Q: What is the target, and what does the starting binder look like?
A: The target is a putative quinol monooxygenase from Enterobacterales, and the stretch used here may be one domain of it.
Target sequence: MAEINTVTENNETRAPLTVVATITAGEGQAEAVEAALRTAVAEVTGEPGCEGYTLHADTENPQVFMMFERGSSLQALVHHSEAAPFRRLVSALEGRATLSVATSRPLC
The binder is a minibinder of 86 residues.
Starting design: SFFLAFFSSLSRAVALIYVNMQILPEVAERFEEQGGPEDRELLRRLLKKIRADMAELSPEEAREFRKEFGEYFYEFHYVLEEFEEQ

Predicted structure:
Amino acid sequence: MAEINTVTENNETRAPLTVVATITAGEGQAEAVEAALRTAVAEVTGEPGCEGYTLHADTENPQVFMMFERGSSLQALVHHSEAAPFRRLVSALEGRATLSVATSRPLC
Amino acid sequence: SFFLAFFSSLSRAVALIYVNMQILPEVAERFEEQGGPEDRELLRRLLKKIRADMAELSPEEAREFRKEFGEYFYEFHYVLEEFEEQ
């Protein structure tokens, strides 16, 4: 009966977020984009609060990559968005790829 | 919800604003729902970063940002005003 209000007040656990980024390389850019993404994986994996930073390739389109990122907290995600490894990645993708970002929470 | 083609033609500065704008609603919601000092400070940091990045845009970048991302401009200012009123 009173379940609804409890979910919105749980400050101590800070519901986890999964960031799902889709990176689509421009024509002729897939190798450079993959290299930049692999560099980011190596650097970001060492950041405090990184619980996952995994790079996937689309099984059908060689120009499409997906990054799945999970941090221990919103603080960790904000720190990541400010940090040099991410800024280097964005600089390397400029002119070579498009980026789409969504946030999600696990349902199961 | 936010797409797409933007980064094939946009500067690093606009891209960084875009990414932080995807995080902003979650940080704002957490502050509104849970409201501790740490949540308030995180929201303050993120708003400050976005504002600083917007201020560094060239006139051409600013015109492109408003043209392609006008909704983010309104969203940012809405959150900022709510934050300053609390």
């Amino acid at each position: 009966m009173a379940e609804i209000n409890t979910v919105t007040e749980n400050n101590e656990t800070r519901a986890p977020l999964t960031v799902v980024a889709t990176i689509t390389a421009g024509e002729g850019q897939a190798e450079a984009v993959e290299a930049a993404l692999r560099t980011a994986v190596a650097e970001v994996t060492g950041e405090p609060g990184c619980e996952g930073y995994t790079l996937h390739a689309d099984t059908e389109n060689p120009q499409v990559f997906m990054m799945f990122e999970r941090g221990s907290s919103l603080q960790a995600l904000v720190h990541h968005s400010e940090a040099a490894p991410f800024r280097r990645l964005v600089s390397a993708l400029e002119g070579r790829a498009t980026l789409s970002v969504a946030t999600s929470r696990p349902l199961c | 919800s936010f797409f797409l083609a933007f980064f094939s033609s946009l500067s690093r500065a606009v891209a960084l604003i875009y990414v932080n704008m995807q995080i902003l609603p979650e940080v704002a919601e957490r502050f509104e729902e849970q409201g501790g000092p740490e949540d308030r400070e995180l929201l303050r940091r993120l708003l400050k970063k976005i504002r600083a990045d917007m201020a560094e845009l060239s006139p051409e970048e600013a015109r492109e940002f408003r043209k392609e991302f006008g909704e983010y401009f309104y969203e940012f200012h809405y959150v900022l005003e709510e934050f300053e009123e609390q």
Every complex here is a computed model, and each verdict on binding comes from scoring that model, not from an experiment.

Q: How does the starting design sit on the target?
A: Mostly through its second helix, which lies against a target helix (L74 to L93) and a strand (A97 to T103). The binder's L16 and V19 rest on the target's F86, with L16 also reaching V90. Its Y18 lies on V101 and hydrogen-bonds to that residue's backbone, and its N20 hydrogen-bonds to S81. Further along, E26 forms a salt bridge with R105. The third helix adds L42, against L74, Q75 and V78, and R45, which pairs with E82.

Q: Take the mutant Q22R/Q34T. In the starting design, Q22 sits on helix 2 against the target's V101, and Q34, near the end of that helix, only grazes N10. What happens?
A: Predicted binding is improved, so both swaps are carried forward into the template. R22 still lies against V101 and now hydrogen-bonds to its backbone, while T34 touches nothing on the target. The longer, polar arginine probably helps by adding that bond, but the swaps were made together, so the gain can't be assigned to either one.

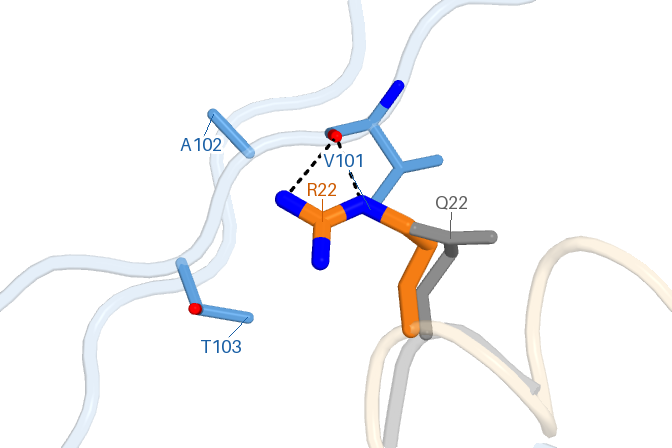
Q22R on the binder, with the old side chain in gray, the new one in orange and the target's V101, A102 and T103 in blue. The close-ups each come from a single predicted structure, whose polar contacts are dashed; the text goes by what most predictions agree on, which may be fewer bonds.

Q: Next is E26K/E33R, further along helix 2. E26 lies on the target's L17 and pairs with R105; E33 lies on R14 and pairs with it. Does reversing both charges matter?
A: It does: predicted binding is reduced, and the template stays as it was. K26 moves to L74 and R33 has no lasting contact, so both salt bridges are gone. The likely reason is charge, since two basic side chains now face a part of the target that carries R14 and R105.

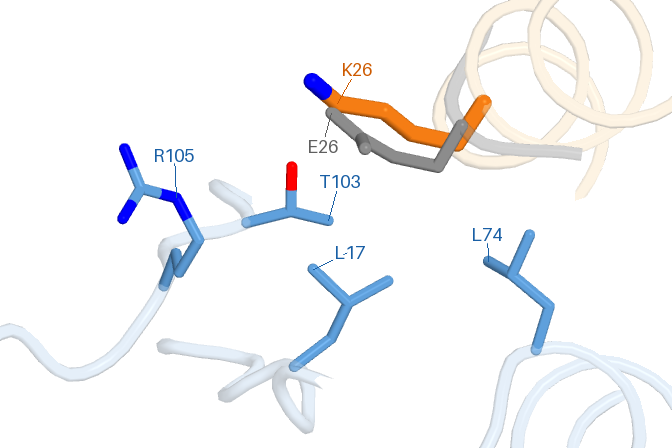
E26K on the binder, near the target's L17, L74, T103 and R105.

Q: What if the same two positions lose their charge instead, as in E26Y/E33Q? The template still has both glutamates, with their salt bridges to R105 and R14.
A: Predicted binding is about unchanged, and the swaps are not kept. Y26 stays on L17, adds contact with T103 and hydrogen-bonds to it; Q33 holds nothing. Perhaps the tyrosine's new contacts make up for the lost salt bridges, though the pair can't be separated.

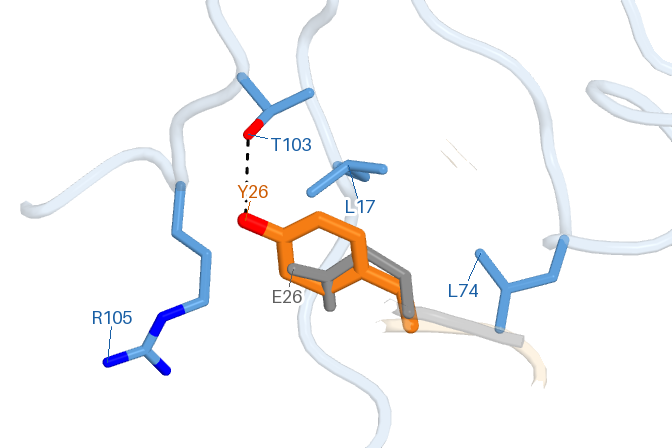
E26Y on the binder, near the target's L17, L74, T103 and R105.

Q: Now a single swap, F7M. F7 is in a loop of the binder and only brushes the target's T98. Does methionine do anything there?
A: Little that shows in the ranking: predicted binding is essentially the same, and F7 stays in the template. M7 does make fuller contact with T98. One more contact at this edge of the interface seems to count for little.

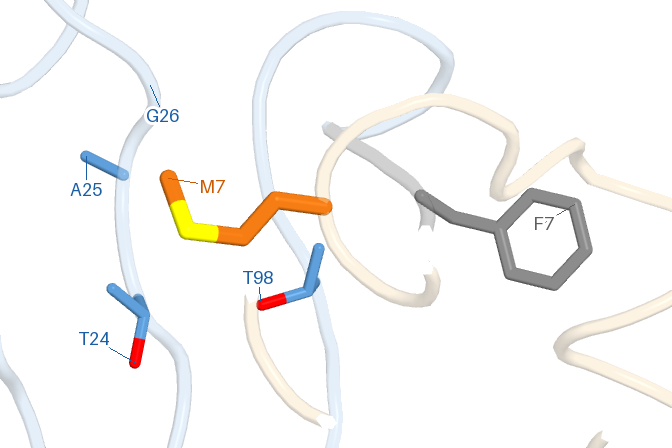
F7M on the binder, near the target's T24, A25, G26 and T98.

Q: How about Y18W/L46E? In the template Y18 covers the target's L99, S100 and V101 and hydrogen-bonds to the backbone of V101. L46, on helix 3, sits against V78.
A: Predicted binding is greatly reduced, so the template keeps Y18 and L46. W18 touches only V101 and has lost the hydrogen bond. E46 still reaches V78 but comes near E82, another acid, while the binder's K49 picks up a salt bridge with E82. The lost bond at position 18 is a plausible cause, but L46E may share the blame.

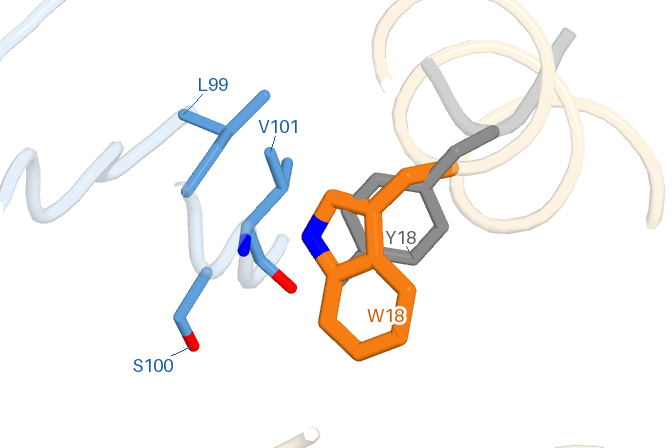
Y18W on the binder, near the target's L99, S100 and V101.

Q: Then F2R/R12K/A15L, three swaps at once. F2 touches nothing on the target. R12, at the start of helix 2, lies on V90, S91 and E94, and its backbone hydrogen-bonds to E94. A15 just grazes V90. Where does this land?
A: Predicted binding is improved, and all three swaps join the template. L15 now rests firmly on V90. K12 keeps its backbone bond to E94, hydrogen-bonds to S91 and lies along V90 and R87, despite sharing a positive charge with R87. R2 still touches nothing, while the binder's L10 gains contact with T98 and L46 loses V78. The larger greasy side chain at 15 is a likely contributor, but no mutant tests it alone.

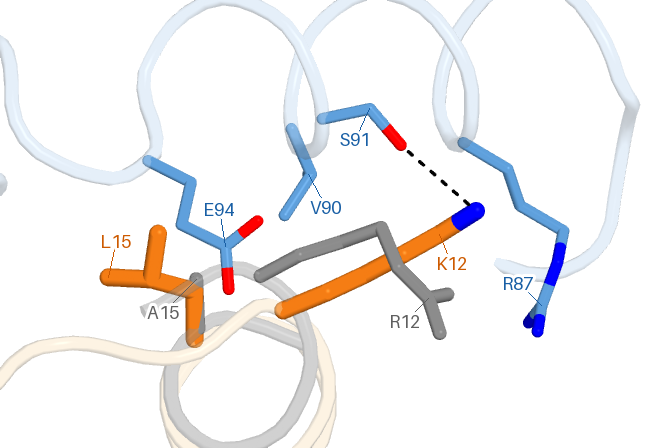
R12K and A15L on the binder, near the target's R87, V90, S91 and E94.

Q: With those in place, consider L16W/E32D. L16 is in the middle of helix 2, against the target's F86 and V90; E32 only skims T6. Is a bigger aromatic better at 16?
A: Not in this mutant. Predicted binding is reduced and L16 stays. W16 lies on R87 and V90 but no longer on F86, and K12 shifts from R87 and V90 towards E94. D32 has no lasting contact. Tryptophan may simply be too bulky for the space leucine fills.

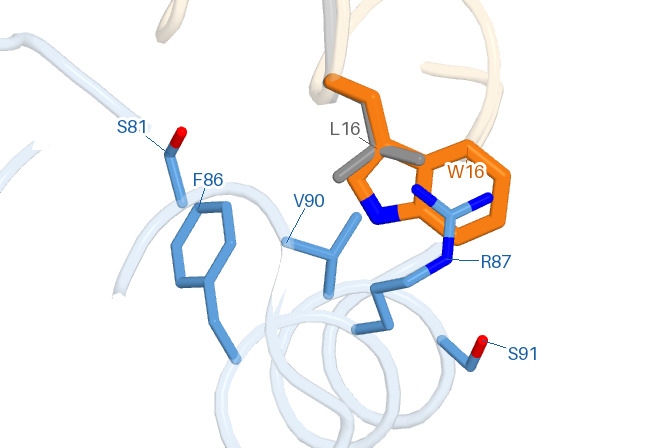
L16W on the binder, near the target's S81, F86, R87, V90 and S91.

Q: Would tyrosine suit that spot better? The mutant is L16Y/I23M/E38G. L16 still touches F86 and V90, I23 skims L77, V78 and S81, and E38, on helix 3, just reaches Q75.
A: Predicted binding is again reduced, and none of the three is kept. Y16 holds F86 and V90, adds R87 and hydrogen-bonds to that residue's backbone, while M23 settles on L77 and G38 still only grazes Q75. Yet the whole binder shifts, with L10 leaving T98 and K12 leaving R87. So more contacts at position 16 do not rescue the design, possibly because a larger ring there disturbs its surroundings.

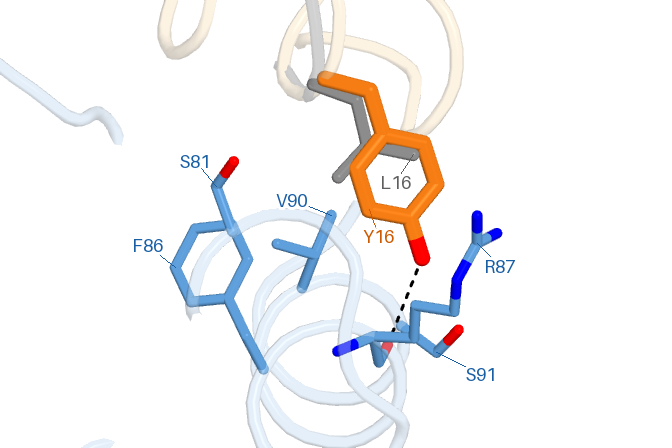
L16Y on the binder, near the target's S81, F86, R87, V90 and S91.

Q: Next, Y18L/R22F makes two neighbors on helix 2 purely greasy. Y18 covers L99, S100 and V101, and both side chains hydrogen-bond to the backbone of V101. What follows?
A: Predicted binding is greatly reduced, and the template is untouched. L18 has no lasting contact at all, and F22 keeps V101 only as a greasy neighbor. Neither side chain can make the hydrogen bonds that Y18 and R22 made, which probably explains much of the drop.

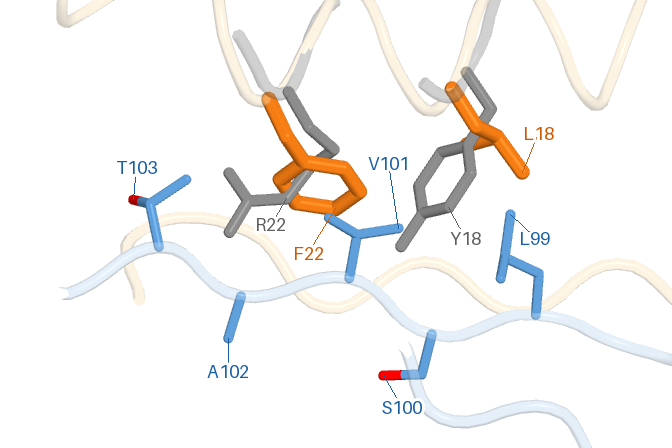
Y18L and R22F on the binder, near the target's L99, S100, V101, A102 and T103.

Q: Y18F/E38N is subtler at 18: phenylalanine keeps the ring and drops only the hydroxyl. Y18 has the contacts just described, and E38 grazes Q75. Is the ring enough?
A: Apparently not, as predicted binding is greatly reduced here too, and neither swap is kept. F18 still lies on S100 and V101, but the bond to V101's backbone is gone. N38 touches nothing, and elsewhere L10 loses T98 and K12 loses R87. The missing hydroxyl is the likeliest culprit, with E38N as a possible accomplice.

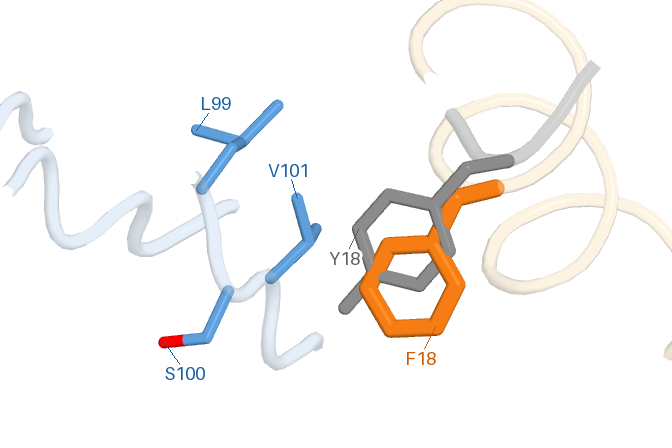
Y18F on the binder, near the target's L99, S100 and V101.

Q: So what does position 38 do by itself? E38L is a single swap on helix 3, where the glutamate only just reaches the target's Q75.
A: Predicted binding is reduced, and E38 stays. L38 has no lasting contact, L10 comes off T98, and K12 trades R87 for E94. The contacts don't say why such a small change at the edge would cause this.

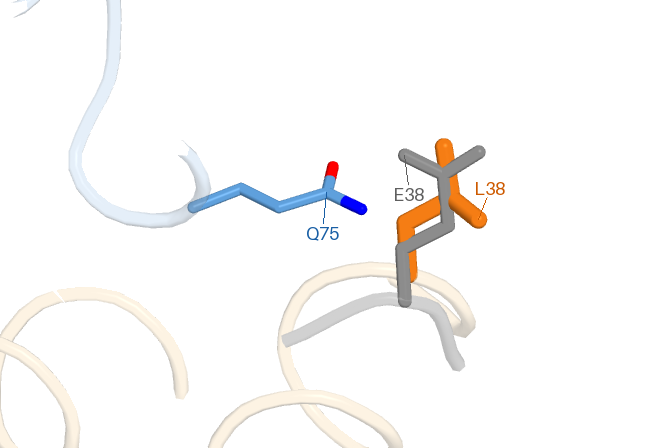
E38L on the binder, near the target's Q75.

Q: Now N20H/R30L, both on helix 2. N20 hydrogen-bonds to the target's S81. R30 lies along L74, with the positively charged R14 nearby. Would removing that charge help?
A: Predicted binding is greatly reduced, so both originals stay. The model does not settle on a reliable arrangement of the two proteins, so there are no new contacts to read. Losing the small polar asparagine at S81 may matter, but the two swaps can't be told apart.

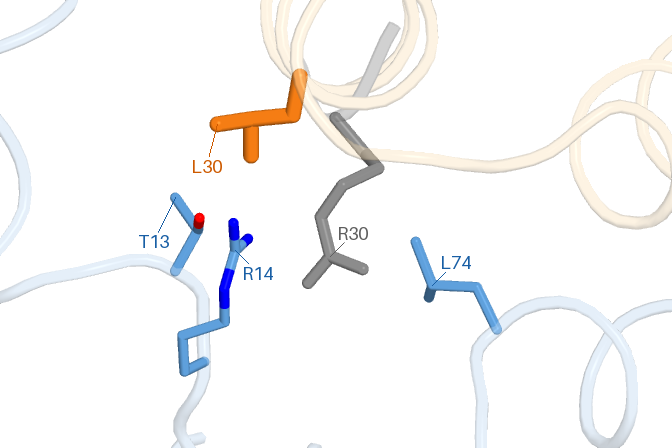
R30L, with the mutant laid onto the earlier design's pose, near the target's T13, R14 and L74.

Q: What about L16K/E26A? L16 touches F86 and V90, while E26 lies on L17 and pairs with R105.
A: Predicted binding is reduced, and the template does not change. K16 keeps V90 but loses F86. A26 still touches L17 but has no charge to offer R105, which the binder's E29 now pairs with instead. A charged side chain is probably a poor match for the greasy patch at F86, though E26A may add to the loss.

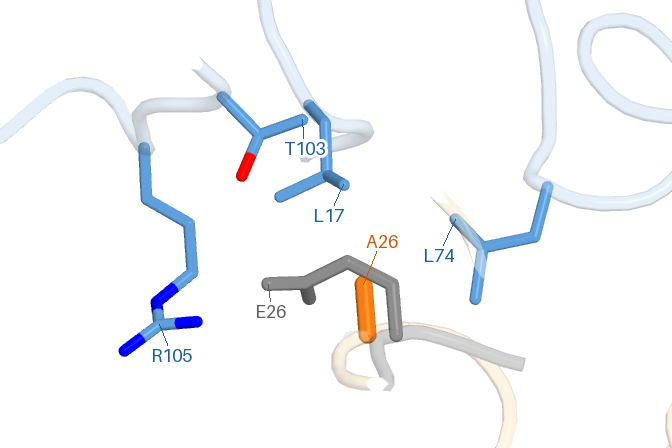
E26A on the binder, near the target's L17, L74, T103 and R105.

Q: L10P is another single swap, in the loop just before helix 2. L10 rests on the target's T98. Does proline hold up?
A: Predicted binding is improved, and P10 enters the template. The proline itself only skims E94, G95, A97 and T98, while R45, over on helix 3, gains closer contact with E82. The contacts at position 10 don't account for the gain.

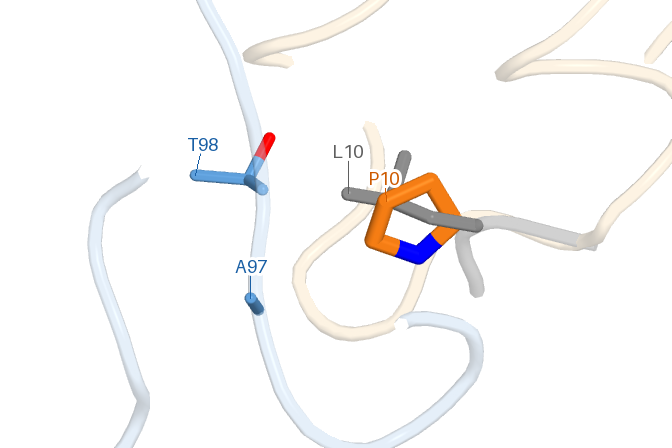
L10P on the binder, near the target's A97 and T98.

Q: And D39H, on helix 3? D39 touches nothing on the target.
A: Even so, predicted binding is reduced, and D39 stays. H39 touches nothing either. The one recorded change is that R45 loses its closer contact with E82, and that is too little to explain the result.

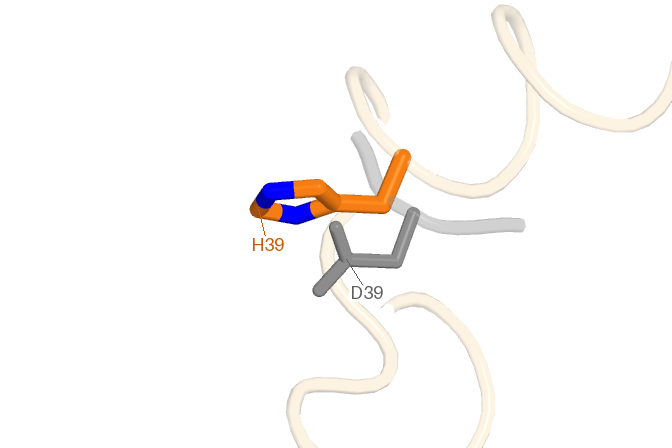
D39H on the binder, where no target residue is close enough to be drawn.

Q: Then K12A/R30Q/D39H. K12 lies on V90 and S91, hydrogen-bonds to S91 and, through its backbone, to E94, with R87 close by. R30 lies on L74, and D39 touches nothing.
A: Predicted binding is greatly reduced, and none of the swaps is kept. Again the model finds no dependable placement, so the new contacts can't be read. Alanine is too short to replace lysine's reach, which may be part of it. D39H already lowered the prediction alone, and R30Q remains untested by itself.

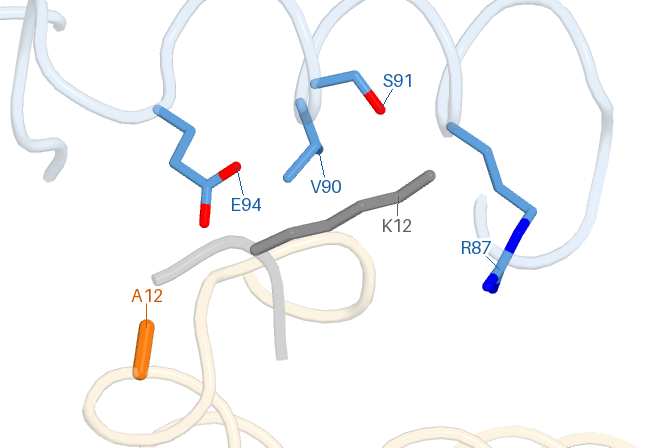
K12A, with the mutant laid onto the earlier design's pose, near the target's R87, V90, S91 and E94.

Q: Which design comes out best overall?
A: The one that took in L10P. It differs from the start by F2R, L10P, R12K, A15L, Q22R and Q34T, and its predicted binding is greatly improved over the starting design.
Final design: SRFLAFFSSPSKAVLLIYVNMRILPEVAERFEETGGPEDRELLRRLLKKIRADMAELSPEEAREFRKEFGEYFYEFHYVLEEFEEQ

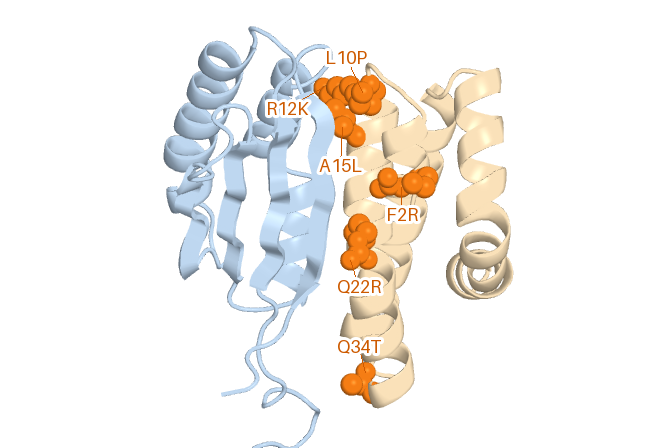
The whole final complex, with the target in pale blue, the binder in pale orange and the side chains that differ from the start as orange spheres.

Q: What, then, does this target want from a binder?
A: The predictions favor a second helix that is greasy in the middle and polar where it meets the strand. At 18 they favor tyrosine: tryptophan, leucine and phenylalanine all lose the hydrogen bond to V101's backbone and all fall far, though each came with another swap. Arginine at 22 makes a similar bond and is worth keeping.

At 16, leucine suits F86 and V90 better than tryptophan, tyrosine or lysine, again always tested in company. Leucine at 15, against V90, and lysine at 12, near S91 and E94, belong to a trio that helped together.

Near R14 and R105, acids at 26 and 33 are sensible and basic residues are best avoided. Tyrosine at 26 is a possible alternative, since it held level alongside E33Q. N20 and R30 are safer left alone, though their separate roles are unresolved.

Finally, the predictions favor proline at 10 and the original acids at 38 and 39, for reasons the contacts don't reveal. A residue that hardly meets the target can still matter to the prediction.